The target is the bacterial pesticin immunity protein. Its binding site is a face of β-strands with adjoining loops, where aromatic and aliphatic side chains lie among polar and charged ones.

Target sequence: MGGGMISKLFCLALIFLSSSGLAEKNTYTAKDILQNLELNTFGNSLSHGIYGKQTTFKQTEFTNIKSNTKKHIALINKDNSWMISLKILGIKRDEYTVCFEDFSLIRPPTYVAIHPLLIKKVKSGNFIVVKEIKKSIPGCTVYYH

Starting sequence of the 77-residue minibinder: MSEKKRKEMEAKVEALKAKIAALIDKPTSESVLLIAALIMWILADFEVPEEKFEQLKEAFDEFLIAYNAKKAKEEAQ

Folding the sequences together gives this model.
Amino acid sequence: MGGGMISKLFCLALIFLSSSGLAEKNTYTAKDILQNLELNTFGNSLSHGIYGKQTTFKQTEFTNIKSNTKKHIALINKDNSWMISLKILGIKRDEYTVCFEDFSLIRPPTYVAIHPLLIKKVKSGNFIVVKEIKKSIPGCTVYYH
Amino acid sequence: MSEKKRKEMEAKVEALKAKIAALIDKPTSESVLLIAALIMWILADFEVPEEKFEQLKEAFDEFLIAYNAKKAKEEAQ
Repeated sequence: MGGGMISKLFCLALIFLSSSGLAEKNTYTAKDILQNLELNTFGNSLSHGIYGKQTTFKQTEFTNIKSNTKKHIALINKDNSWMISLKILGIKRDEYTVCFEDFSLIRPPTYVAIHPLLIKKVKSGNFIVVKEIKKSIPGCTVYYH
Repeated sequence: MSEKKRKEMEAKVEALKAKIAALIDKPTSESVLLIAALIMWILADFEVPEEKFEQLKEAFDEFLIAYNAKKAKEEAQ
């Protein structure tokens, strides 16, 4: 088989070279996206009375992280009456296709919105909604009430 | 989370999956709101592992597919 130490070092060197070619990957987590998502780029049903153009979810009362993985986050507000969740479905360059969920527990429950969004990172370091996708896609079935 | 809390969480997750399955033949907008509220209550009360959270979201997505199909059929009449 391959001749000893030198052959193994050569294979390891090739692996390292291949890995360094991936330094340009832009992989933000669901938490990074949701907490830095500018609220003013949503439609009226999502604007929730937030002030200022660059206000993001981390500047709101949605501080209780209830699920947090690389691709999926759920935030609940302090009084457990409102949940926002985001799941990354796809990434293309600096654009993220996500499933966005916005549930209100106001009694009786009066608002549930589920729809795909196209989200982009902007120069400020925040994220914005570029487009609301009106049709269901795999992993995100539209419901809007 | 304690072992008692974990067993309680798992029981509530399975109960909600069963409720979704029982409602899927006649899905209503009221059922969608109820299921969403029950998901939120489980998340509020428990540390829900990723596996269990994904199970609930998958079951709810299947419910929504059924609901939207019913609504589309009604709107075509």

The binder meets this site with its second and third helices. All structures and outcomes here are computed, and the rankings express the predicted quality of the interface without support from experiment. Each variant is compared with the parent, meaning the best design up to that point.

Binder F60, in helix 3, rests against target F103 and I114, and F60I exchanges its ring for a branched aliphatic side chain. The variant is far inferior by the score. It has no reliable modelled placement on the target, so new contacts cannot be assigned, but isoleucine probably fails to cover the hydrophobic patch as the ring does.

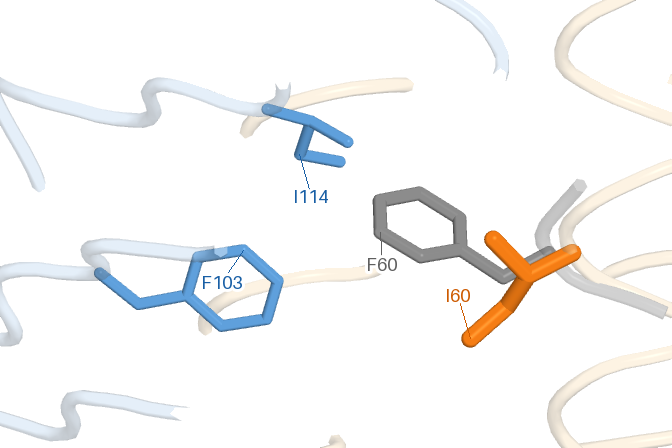
F60I is overlaid on the parent's pose, with the old side chain in gray, the new one in orange, and target F103 and I114 in blue. The close-ups each come from a single predicted structure, whose polar contacts are dashed; the description keeps to bonds found in a majority of the models.

F60V puts a smaller branched residue in place of the same ring, opposite target F103 and I114. This replacement is predicted to be strongly deleterious, again without a dependable pose. Together, the two results suggest that hydrophobic character alone is insufficient here and that the size or flat shape of phenylalanine matters.

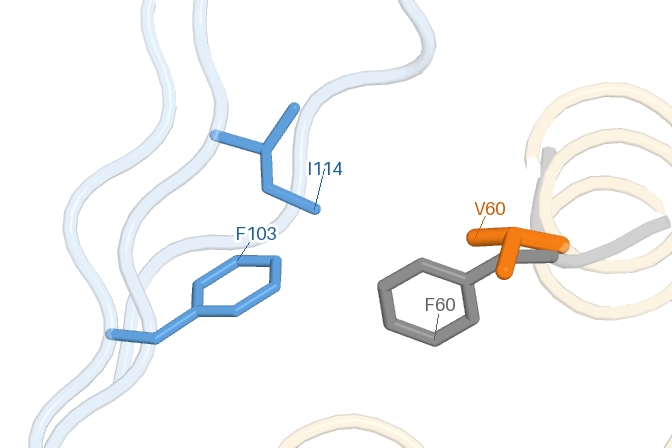
F60V is superimposed on the parent's pose beside target F103 and I114.

E50R and L64V are combined in helix 3, where binder E50 touches target T69 and binder L64 lies against target T141 and Y143. By the score, the pair is far inferior to the parent, and the binder's position becomes uncertain. Valine may be too short to preserve the packing, or the charge reversal may be unfavorable; the two effects cannot be separated.

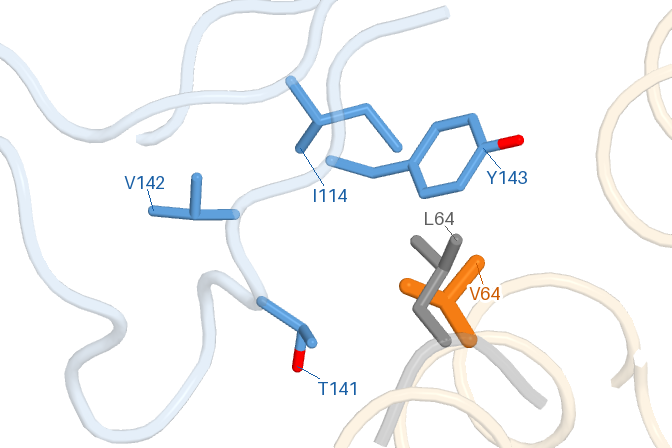
L64V is shown with target I114, T141, V142 and Y143.

A44I enlarges a helix 2 alanine that contacts target N80. The replacement is predicted to be beneficial, and this variant becomes the parent. Isoleucine keeps the N80 contact and also reaches target I76, so the likely gain is hydrophobic packing that a methyl group is too short to supply.

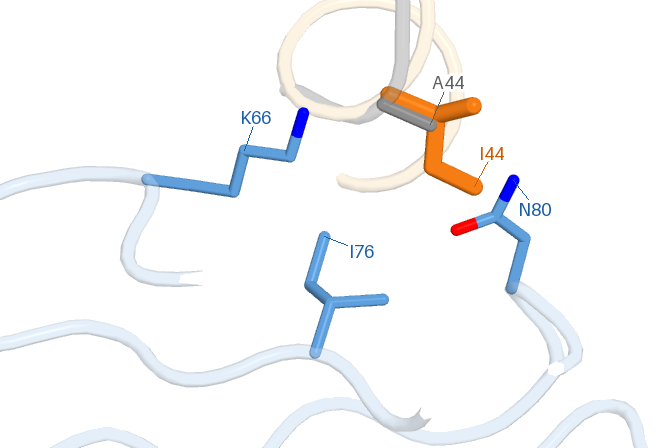
A44I is shown with target K66, I76 and N80.

I44E substitutes a charged side chain for the isoleucine lying against target I76 and N80. The result is far inferior by the score. Glutamate forms a hydrogen bond to target N80 and a salt bridge with target R107, and other helix 2 residues gain contacts, but the I76 contact disappears. The new polar interactions apparently do not repay the lost packing and the cost of partly removing a carboxylate from water.

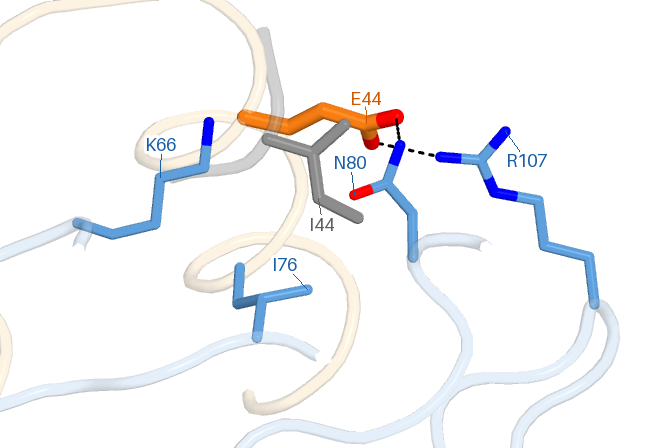
I44E appears among target K66, I76, N80 and R107.

E50L and N68L replace two polar residues of helix 3: the glutamate beside target T69 and the asparagine that hydrogen-bonds to the backbone of target V142. The combination is predicted to be strongly deleterious and yields no trustworthy model of the complex. A leucine side chain cannot make that hydrogen bond, which is a plausible cause, although E50L may contribute.

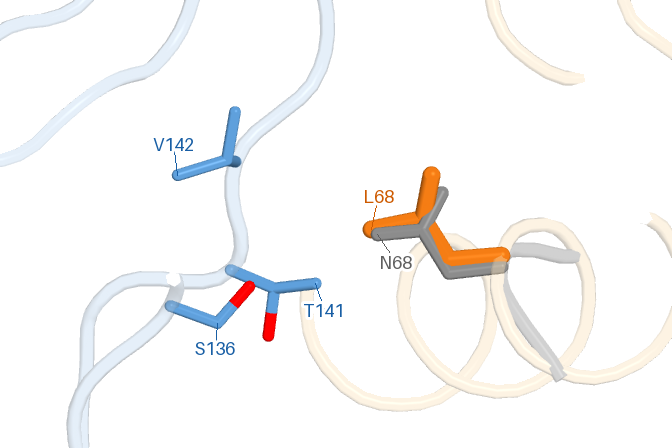
N68L is overlaid on the parent's pose near target S136, T141 and V142.

M40L alters a helix 2 methionine that nestles against target I76, S81, W82, M83 and L105. This variant is far inferior by the score and cannot be placed with confidence. Leucine is similar in size and also nonpolar, so shape is the likelier problem: its branch may crowd a space to which flexible methionine can adapt.

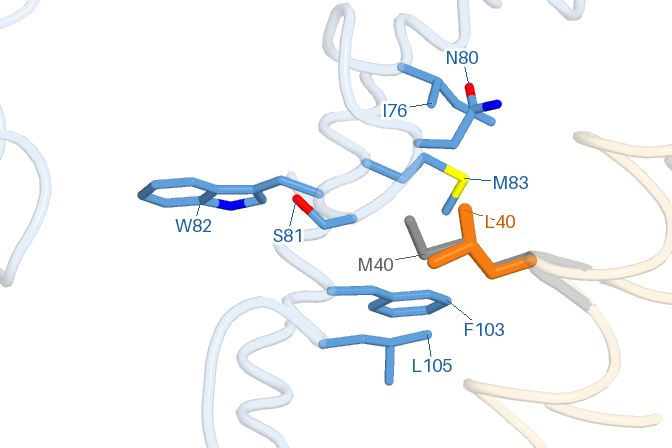
M40L is laid onto the parent's pose among target residues including I76, W82, M83 and L105.

N68V, on its own, replaces the binder amide that bonds to the backbone of target V142. The predicted effect is strongly deleterious, with no reliable pose. Loss of the hydrogen bond is a likely reason, and valine's modest helix propensity may add to it.

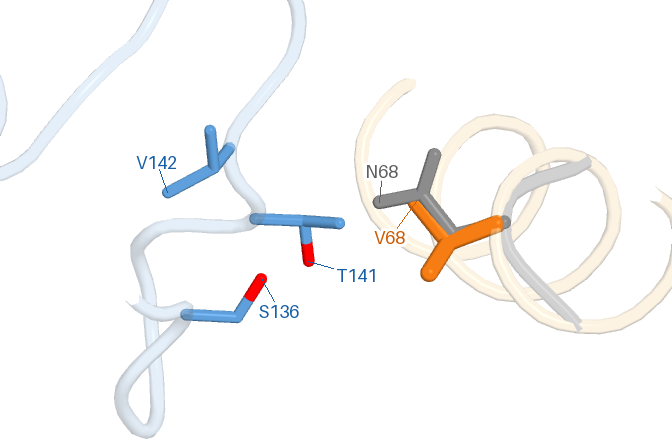
N68V is superimposed on the parent's pose with target S136, T141 and V142.

A36L enlarges the helix 2 alanine facing target F103, while E50D shortens the glutamate next to target T69. Together they are far inferior by the score, and the arrangement of the complex is unresolved. Leucine may be too bulky where the helix approaches the target's ring, though this variant alone cannot apportion the loss.

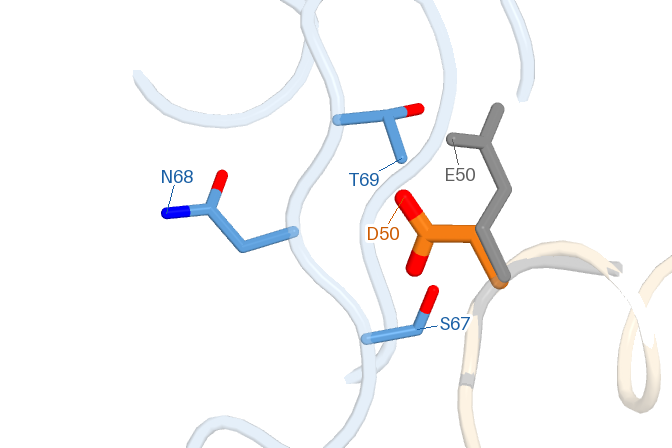
E50D is shown with target S67, N68 and T69.

L33H and F53Y change both interface helices. In the parent, binder L33 contacts target V112, and binder F53 contacts target S67, H72 and A74. The variant is superior by the score, and both replacements are carried forward. H33 hydrogen-bonds to target T110 and Y143 and lies against those residues as well as Y111, V112 and H145, whereas Y53 keeps S67 and H72 but loses A74. A polar ring plausibly suits the aromatic and hydroxyl groups around position 33, but neither replacement is tested alone.

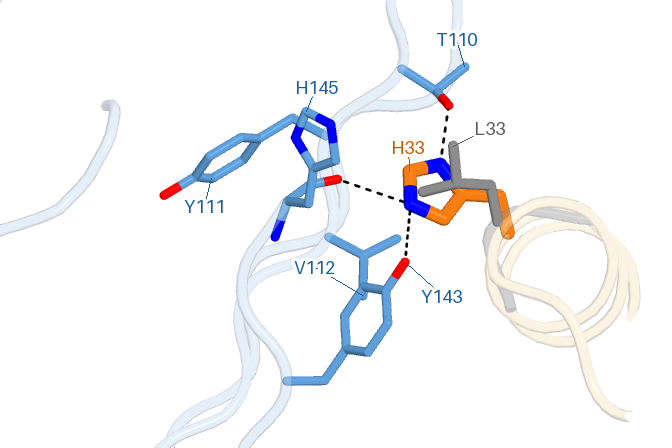
L33H is shown with target T110, Y111, V112, Y143 and H145.

M40G removes the binder side chain that now contacts target I76, N80, S81, W82 and M83. The replacement is predicted to be beneficial and joins the parent. Glycine only grazes target I76, M83 and L105. Elsewhere, binder V32 gains contact with target V112, and binder H33 and A37 with target P109, while H33 loses its interactions with target T110. The local contacts do not explain the gain. Read alongside M40L, it suggests a tight space in which removing the side chain lets helix 2 settle more favorably.

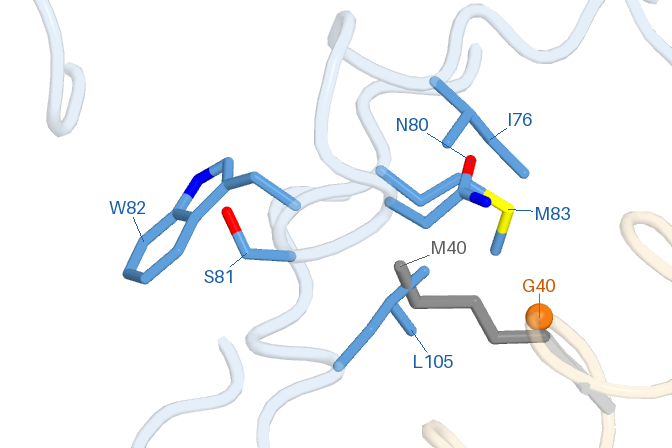
M40G appears with target I76, N80, S81, W82, M83 and L105.

H33E is paired with I44A. Binder H33 contacts target P109, Y111, V112 and H145 and hydrogen-bonds to Y143, while binder I44 touches target I76 and N80. The pair is predicted to be neutral, and the parent is retained. E33 contacts only target V112, the backbone of A44 hydrogen-bonds to target K66, and binder Y53 gains a hydrogen bond to target H72. These bonds may offset the losses, which include one from binder D61 to the backbone of target T141. In this background, the histidine and isoleucine appear dispensable when replaced together.

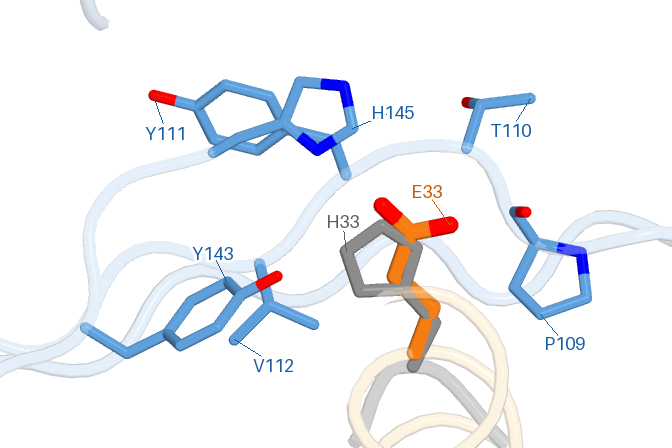
H33E is shown with target P109, T110, Y111, V112, Y143 and H145.

N68H puts an imidazole in place of the amide bonded to the backbone of target V142. The variant is about level by the score and is not adopted. Histidine preserves that bond, although binder H33 loses its own to target Y143. The contrast with valine supports the inference that position 68 needs a hydrogen-bonding side chain.

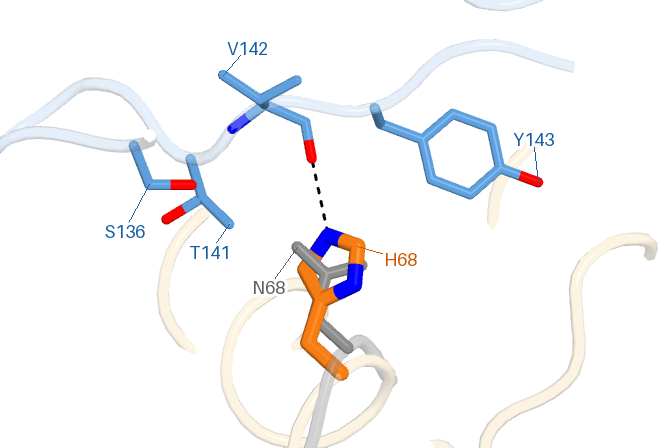
N68H is shown beside target S136, T141, V142 and Y143.

K57Q removes the charge from a helix 3 lysine that forms a salt bridge with target E101. The predicted effect is neutral, so lysine stays. Glutamine instead hydrogen-bonds to target H72, and one polar interaction seems able to stand in for the other.

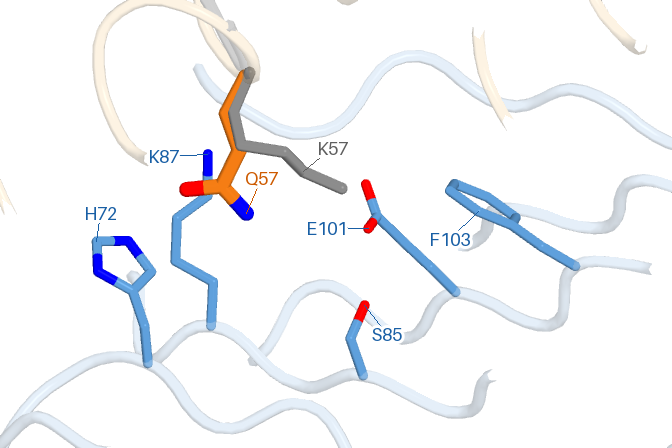
K57Q appears with target H72, S85, K87, E101 and F103.

E50D, now alone, shortens the binder glutamate that contacts target T69 and H72. It is predicted to be neutral and is not carried forward. Aspartate keeps only the T69 contact. This tolerance points to A36L as the likelier cause of the earlier paired loss, although the parent has since changed.

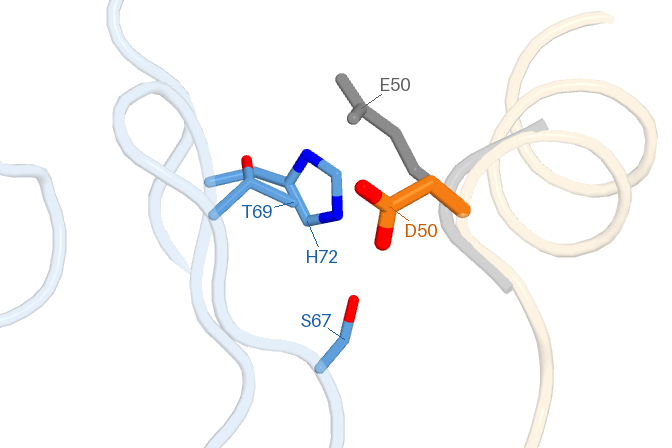
E50D is shown with target S67, T69 and H72.

E54N replaces a helix 3 glutamate that makes only marginal contact with target H72. By the score the variant is comparable to the parent, which remains in place. Asparagine forms a hydrogen bond to H72, perhaps worth little because water can satisfy the same groups.

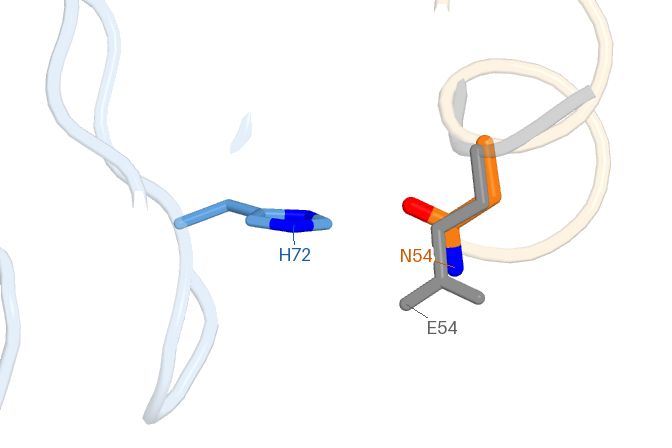
E54N is shown next to target H72.

The best design overall is the M40G variant, which also carries L33H, A44I and F53Y. It is far superior to the starting design by the score, and its interface is predicted with confidence.

Final sequence: MSEKKRKEMEAKVEALKAKIAALIDKPTSESVHLIAALIGWILIDFEVPEEKYEQLKEAFDEFLIAYNAKKAKEEAQ

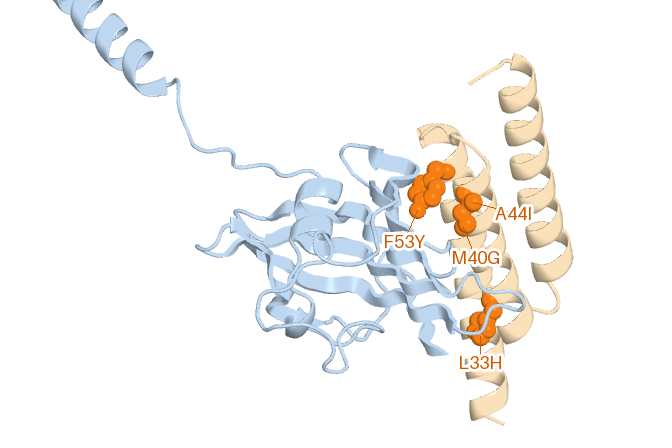
The whole final complex has the target in pale blue and the binder in pale orange, with orange spheres marking side chains that differ from the start.

Against this target, the predictions favor hydrophobic packing by two helices, supported by selected hydrogen bonds. On helix 3, the clearest preferences are phenylalanine at binder position 60, covering target F103 and I114, and asparagine or histidine at 68, bonding to the backbone of target V142. Leucine at 64, against target T141 and Y143, also appears worth keeping, although it is changed only in a pair. Binder positions 50, 54 and 57 accept the polar alternatives tried singly.

On helix 2, the predictions favor glycine at 40 and probably a small residue at 36. Isoleucine at 44 helps while methionine occupies 40, and histidine at 33 helps in combination with tyrosine at 53, but neither I44 nor H33 appears essential once glycine is present. The choices to avoid are smaller branched residues at 60, aliphatic residues at 68, leucine at 40 and probably at 36, and glutamate at 44, even though it forms a salt bridge in the model.